The surface this nanobody covers is a helix face and the strands and loops beside it, where exposed hydrophobic side chains lie among acidic ones. It belongs to a histidine kinase/HSP90-like ATPase domain-containing protein from the Telluria group. All structures and binding changes here are computed, and none has been checked by experiment.

Target: MKDRETDLIIQLASNLVNAIRKLEPQFESAFYRFFVEDYQLESCSSYTVPGDVFIVSALDQDEFFVSMNDICLELMQEMEKSPGLLLITVHKNFDYKIEFEYENMNKWNISLLDGGIGIPTE

Starting nanobody: QVQLVESGGGLVQAGGSLRLSCAASGIIFSTYAMAWYRQDPGKQRALVARIYPGGVTSYDDSVKGRFTISRDNAKNTVHLQMNSLKPEDTAVYYCNALVASLGENYWGQGTQVTVSS

Computed backbone of the complex, before any changes:
């Protein structure tokens, strides 16, 4: 099962990098936040360039969000203890990390509203 | 060859309910994320609700708690139960079927929902 989990994580990181490169070849970092509870999901994505941040449009990028959410849902099914929240961070050099949260589902909010800076926060 | 056929639209008073249905043919229905979008004249389509192959759902905030998306994989149908309807819900509602990994994205022809005050 760990081999499948690793494969899914690599797919998530690759899909995120590839989608953001199409939107902005000069991006520095990109983020994907996925939350699921009681059979309902929420997701959000953003990316940075020098001096600026952009929220990925769910209206314009529906295939990207459905693809990422499908993989996130499969990953959580493969994990022995499924988290309610995950965050994927990728960089232009294809370095990536994935983080899982089991207790505080308000972590890593990606928003420009209410003083938000558009990148994941505690 | 792929067909998505919506039904159940109509005229209803504010506070009322409607149930939309979408019958799918020409696809392996159980592998698709199914969605309802709506569109006012002259505006872009907006996502209302989506249901993933395993039954997980997502909703636009403006309809959460009032609308429920569901699917029946045995009958190849997706439904949108719309309760507590408001005049702002007036739109053409479209059924959508999507498998992002294959780049397959299909649309129905739409059904009109009109909510009068």
């Amino acid at each position: 099962m760990k081999d499948r989990e690793t494969d899914l994580i690599i797919q998530l990181a690759s899909n995120l990098v590839n989608a953001i490169r199409k939107l902005e070849p000069q991006f520095e970092s990109a983020f994907y936040r996925f939350f699921v509870e009681d059979y309902q999901l929420e997701s959000c994505s953003s990316y940075t360039v020098p001096g600026d941040v952009f929220i990925v449009s769910a209206l314009d990028q529906d295939e990207f969000f459905v693809s990422m959410n499908d993989i996130c849902l499969e990953l959580m099914q493969e994990m022995e203890k499924s988290p309610g929240l995950l965050l994927i961070t990728v960089h232009k050099n294809f370095d990536y990390k994935i983080e899982f949260e089991y207790e505080n589902m308000n972590k890593w909010n990606i928003s420009l509203l209410d003083g938000g800076i558009g990148i994941p926060t505690e | 060859q792929v067909q998505l056929v919506e039904s159940g639209g109509g005229l209803v008073q504010a506070g009322g309910s409607l149930r939309l249905s979408c019958a799918a043919s020409g696809i392996i229905f159980s592998t698709y994320a199914m969605a309802w979008y709506r569109q006012d004249p002259g505006k872009q389509r907006a996502l209302v609700a989506r249901i993933y192959p395993g039954g997980v759902t997502s909703y636009d905030d403006s309809v959460k708690g009032r609308f429920t998306i569901s699917r029946d994989n045995a009958k190849n149908t997706v439904h949108l139960q719309m309760n507590s309807l408001k005049p702002e819900d007036t739109a053409v509602y479209y059924c959508n079927a999507l498998v992002a990994s294959l780049g397959e994205n299909y649309w129905g022809q739409g059904t009109q929902v009109t909510v009068s005050s």

Numbering runs sequentially along each chain rather than following an antibody scheme. Mutations are always in the binder, and each mutant is built from and compared with the best design so far, the incumbent.

## Mutant 1: Y52V/L98M

Y52, in CDR2, packs against target L41, V66, N69, D70 and L73 and hydrogen-bonds to N69. L98, in CDR3, rests on target E63 and V66. In the computational screen, Y52V/L98M is predicted to weaken binding greatly. No reliable pose emerges. Valine lacks tyrosine's reach and hydroxyl, a plausible cause, though both positions change together.

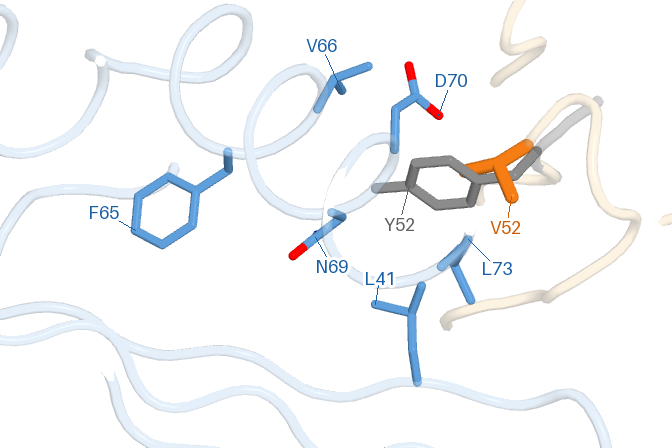
Y52V overlaid on the incumbent's pose near target L41, V66, N69 and L73, with the old side chain gray, the new one orange and target residues blue. Only one of the repeated predictions is pictured each time, with dashes for its possible hydrogen bonds; the text goes by what most predictions agree on, which may be fewer bonds.

## Mutant 2: L98M/A100N

Both CDR3 residues touch target E63 and V66, and A100 also meets S67. For L98M/A100N, predicted binding is much lower. M98 adds target D62, and N100 gives up E63 while hydrogen-bonding to target D70, which Y52 stops touching. The larger asparagine may disturb a close fit despite its new bond.

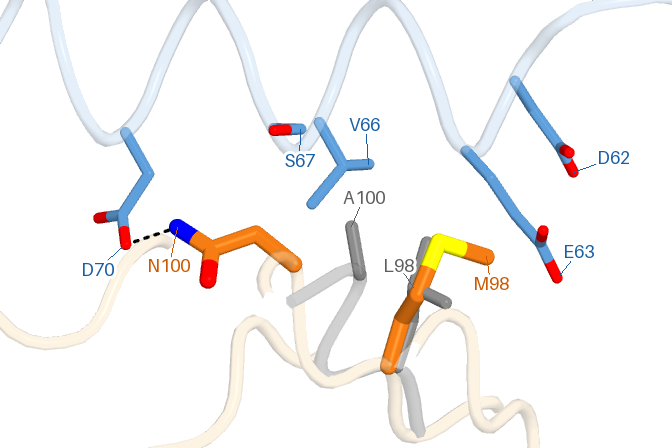
L98M/A100N beside target D62, E63, V66, S67 and D70.

## Mutant 3: I28T/G103N

Neither I28 in CDR1 nor G103 in CDR3 has a lasting target contact. On a quick computational pass, I28T/G103N seems to hurt binding. T28 remains unengaged, N103 grazes target E63, and Y52 loses target D70. These small shifts offer no clear explanation.

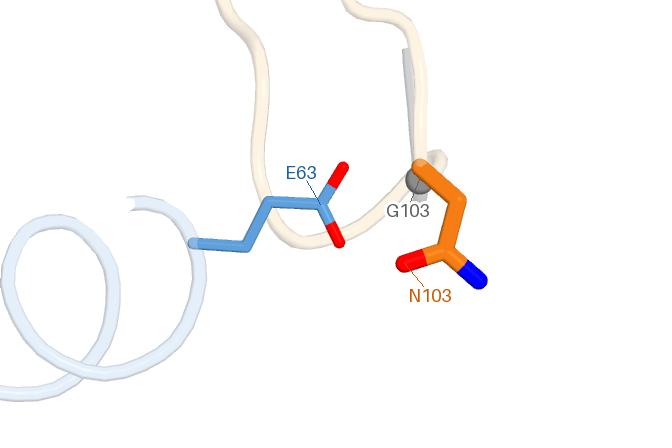
G103N beside target E63.

## Mutant 4: Y52G/L98F

Y52 bridges the target's strand and helix, while L98 covers helix residues E63 and V66. In the Y52G/L98F variant, the modelled association is far weaker than in the incumbent. The complex cannot be placed with confidence. Glycine probably leaves a gap, and the rigid phenylalanine may crowd the helix.

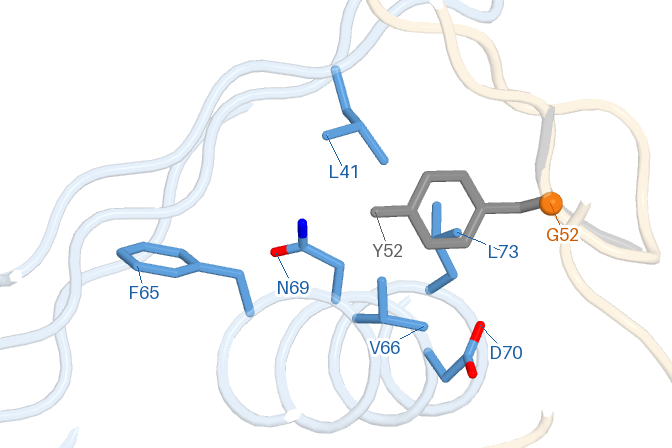
Y52G overlaid on the incumbent's pose near target L41, V66, N69 and L73.

## Mutant 5: Y52T/A100V

Y52 hydrogen-bonds to target N69, and A100 nestles against target E63, V66 and S67. Predicted affinity after Y52T/A100V is sharply reduced. The binding mode becomes uncertain. Threonine keeps a hydroxyl but presumably cannot span the same surface, while valine adds bulk where space may be tight.

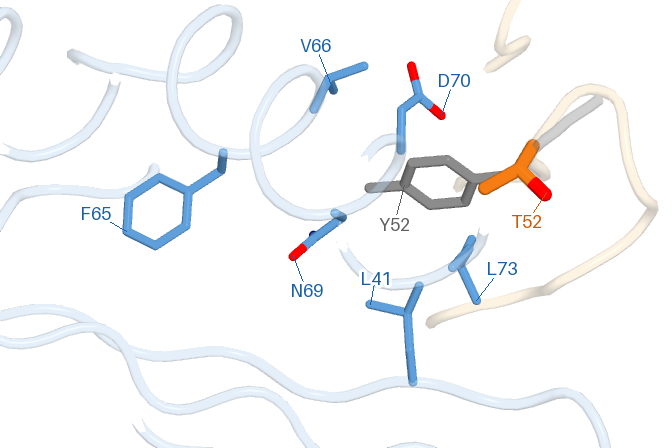
Y52T overlaid on the incumbent's pose near target L41, V66, N69 and L73.

## Mutant 6: S58L/L98A

S58, in CDR2, lies against target L41, and L98 against target E63 and V66. The computed verdict on S58L/L98A is a severely impaired binder. There is no dependable pose to inspect. Alanine may uncover the helix, or leucine may suit the strand's polar backbone poorly.

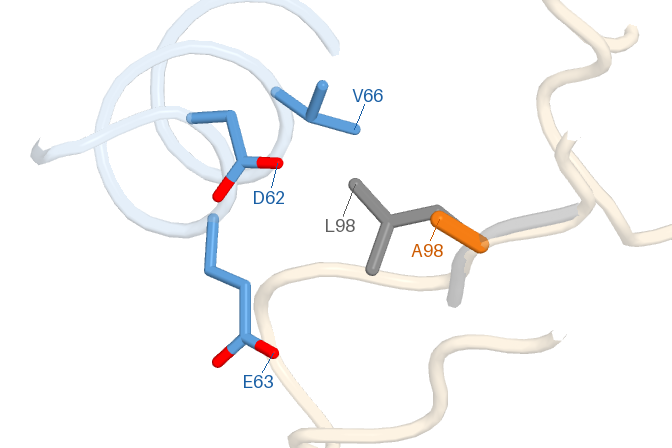
L98A overlaid on the incumbent's pose near target D62, E63 and V66.

## Mutant 7: A33V/R50Q

A33 in CDR1 brushes target V66, and R50 in CDR2 packs against it. The screen predicts that A33V/R50Q weakens binding substantially. No convincing complex forms. Losing a long, positive side chain could be costly on this acidic surface, although valine's share is unknown.

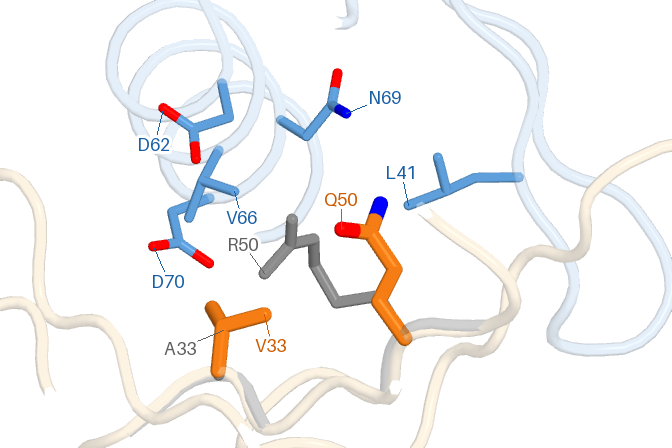
A33V/R50Q overlaid on the incumbent's pose near target D62, V66 and D70.

## Mutant 8: G103N/N105D

In CDR3, G103 has no steady partner and N105 lightly touches target D62 and E63. For G103N/N105D, computed binding is far lower. N103 again grazes E63, and D105 puts a negative charge near D62. Repulsion may explain why this pair fares worse than mutant 3, which shares G103N.

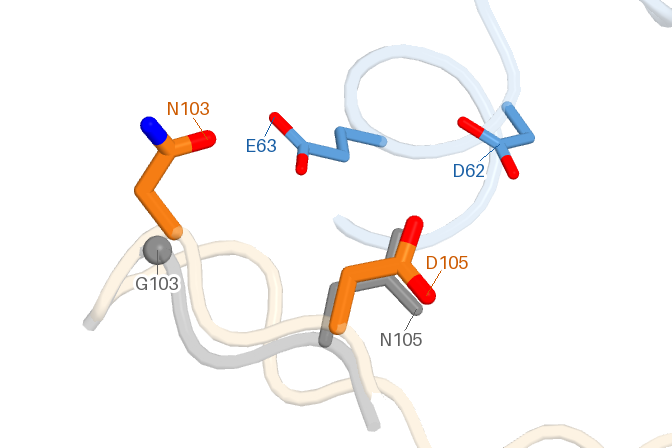
G103N/N105D beside target D62 and E63.

## Mutant 9: Y52S/P53L

Y52 lies across the target helix, and its neighbour P53 skims target D70. A quick prediction suggests that Y52S/P53L hurts binding badly. The nanobody finds no settled position. Serine gives up the ring's packing, and removing proline may also reshape CDR2.

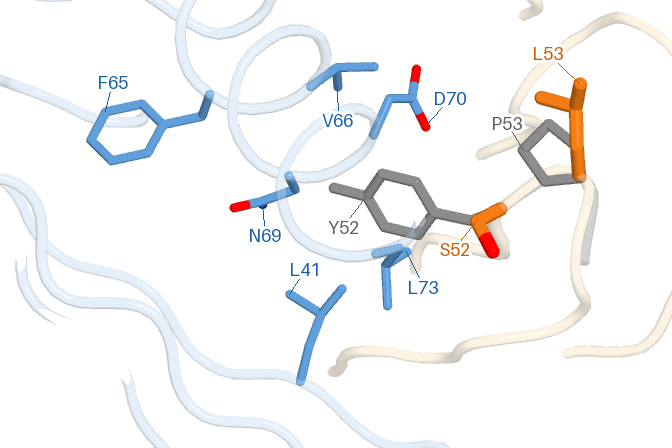
Y52S/P53L overlaid on the incumbent's pose near target L41, V66, N69, D70 and L73.

## Mutant 10: L98M

L98 sits on target E63 and V66. In the L98M variant, binding is predicted to be stronger than in the incumbent, which it replaces. M98 keeps the same partners, so the gain may come from its flexible, unbranched chain fitting the helix better. This points to Y52V and A100N as the likely liabilities in mutants 1 and 2.

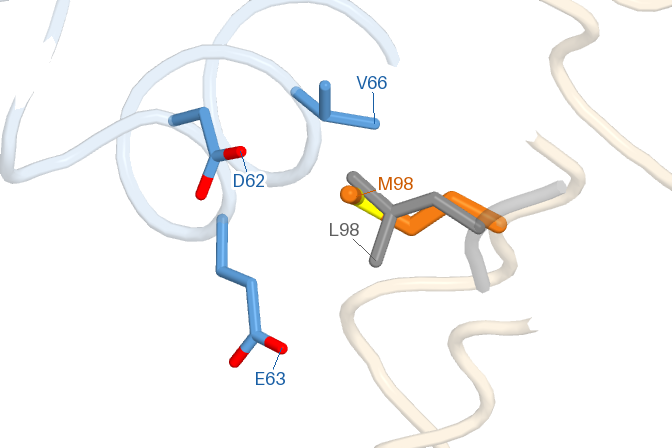
L98M beside target D62, E63 and V66.

## Mutant 11: G54H

G54, in CDR2, makes no consistent target contact. Expected affinity after G54H is reduced. H54 only just reaches target Q77, which does not account for the loss. The loop may need a backbone shape that glycine adopts more easily.

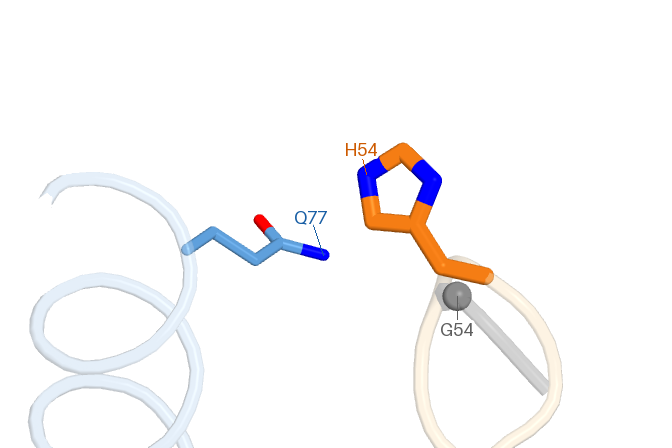
G54H beside target Q77.

## Mutant 12: Y52L/V56R

Y52 shares target L41 and L73 with V56, a CDR2 residue that also touches target Y39 and Q40. The prediction rates Y52L/V56R a heavily impaired binder. Its pose is unresolved. Leucine cannot hydrogen-bond to target N69, and arginine brings charge into a largely hydrophobic patch, so either could contribute.

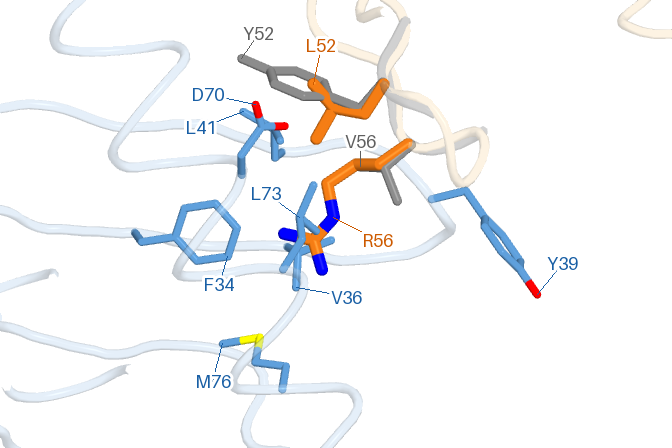
Y52L/V56R overlaid on the incumbent's pose near target V36, Y39, L41 and L73.

## Mutant 13: V56Y/S58H

V56 contacts target Y39, Q40, L41 and L73, while S58 touches only L41. In the screen, V56Y/S58H is predicted to strengthen binding, and it becomes the incumbent. Y56 packs on target V36, Y39 and L73. H58 keeps L41 and hydrogen-bonds to its backbone and to target E42, while binder Y59 loosens from target Q40. The ring's hydrophobic coverage and the added hydrogen bonds may both help, but their effects cannot be separated.

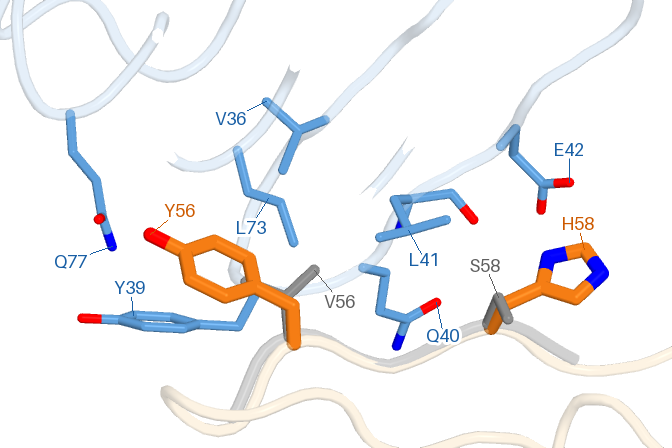
V56Y/S58H beside target V36, Y39, L41, E42 and L73.

## Mutant 14: Y52W/Y56R

Y52 now contacts target L41, V66, N69 and L73, and Y56 covers target V36, Y39 and L73. For Y52W/Y56R, predicted binding is drastically lower. No trustworthy pose results. Tryptophan is aromatic but bulkier and lacks the hydroxyl, while arginine may again suit the hydrophobic patch poorly.

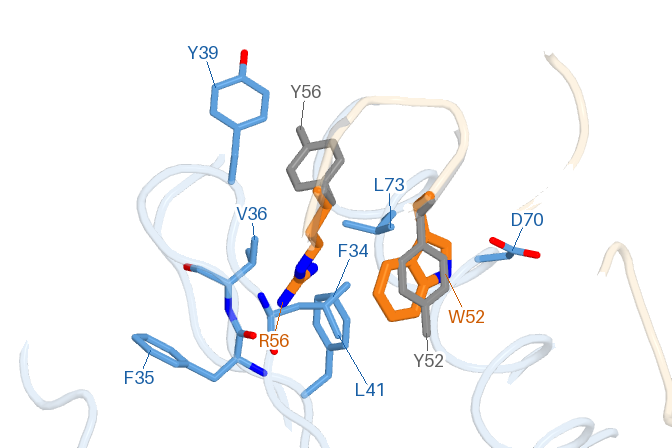
Y52W/Y56R overlaid on the incumbent's pose near target V36, Y39, L41 and L73.

## Mutant 15: A33D/P53S

A33 has only a glancing contact with target V66, as does P53 with target D70. On a computational pass, A33D/P53S seems to help binding, so it takes over as incumbent. D33 packs on V66 but sits near the like-charged D70, and S53 has no stable partner. The contacts leave the gain largely unexplained, and neither mutation is tested alone.

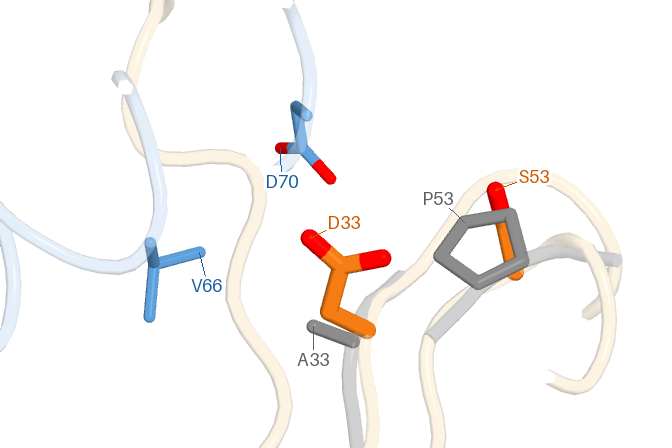
A33D/P53S beside target V66 and D70.

## Mutant 16: R50Y/Y59M

R50 leans on target V66, and Y59 in CDR2 has a faint contact with target Q40. In the R50Y/Y59M variant, the modelled interaction is much weaker than in the incumbent. The docking is indeterminate. As in mutant 7, losing arginine's charge and shape is a plausible but unisolated cause.

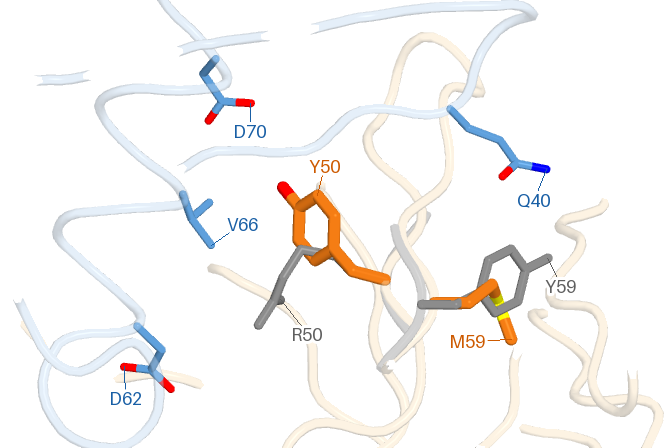
R50Y/Y59M overlaid on the incumbent's pose near target Q40, D62, V66 and D70.

## Mutant 17: Y52M/Y56L

The two tyrosines flank target L73, with Y52 also bonded to target N69 and Y56 reaching target V36 and Y39. Computed affinity after Y52M/Y56L is greatly reduced. No credible pose appears. Both replacements are hydrophobic, suggesting that ring shape or hydrogen bonding matters too.

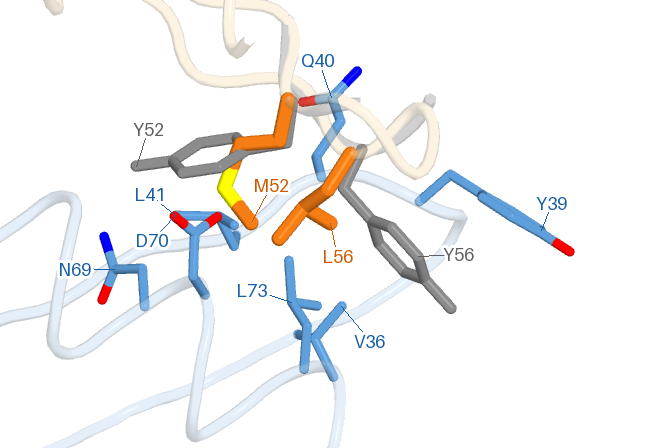
Y52M/Y56L overlaid on the incumbent's pose near target V36, Y39, L41, N69 and L73.

## What the predictions favor

The best design is mutant 15, carrying A33D/P53S/V56Y/S58H/L98M. It has a confidently modelled interface and is predicted to bind far better than the start.

Final nanobody: QVQLVESGGGLVQAGGSLRLSCAASGIIFSTYDMAWYRQDPGKQRALVARIYSGGYTHYDDSVKGRFTISRDNAKNTVHLQMNSLKPEDTAVYYCNAMVASLGENYWGQGTQVTVSS

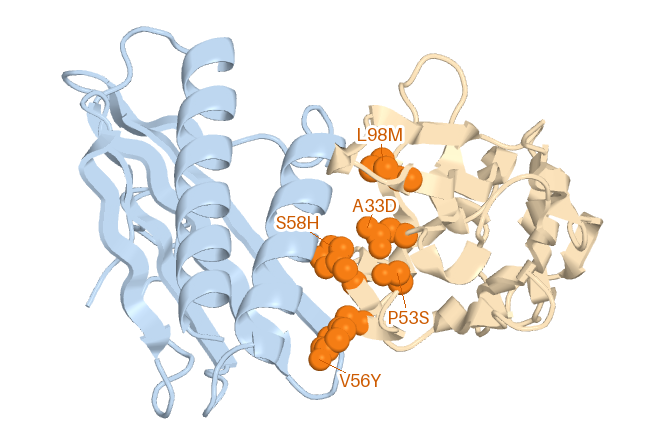
The final complex, with the target pale blue, the binder pale orange and side chains that differ from the start as orange spheres.

The predictions favor keeping Y52 across the target's strand and helix, hydrogen-bonded to N69. Every replacement loses a reliable pose, although each comes with a second mutation. Around target V66 they favor long R50, flexible M98 and small A100, with M98 the only gain isolated.

Along the target strand, they favor aromatic Y56 over V36, Y39 and L73, together with H58 bonding to the L41 backbone. Binder T57 pairs backbone to backbone with target Y39 and L41. In the final model, binder K64 forms a salt bridge with target E42, and binder Y37 and N105 hydrogen-bond to target D62 and E63, respectively.

The predictions argue against replacing G54 with histidine and, less directly, against enlarging A100 or placing an acid at binder position 105. The favored D33/S53 pair shows that a like charge nearby can be tolerated, so each site needs judging in its own surroundings.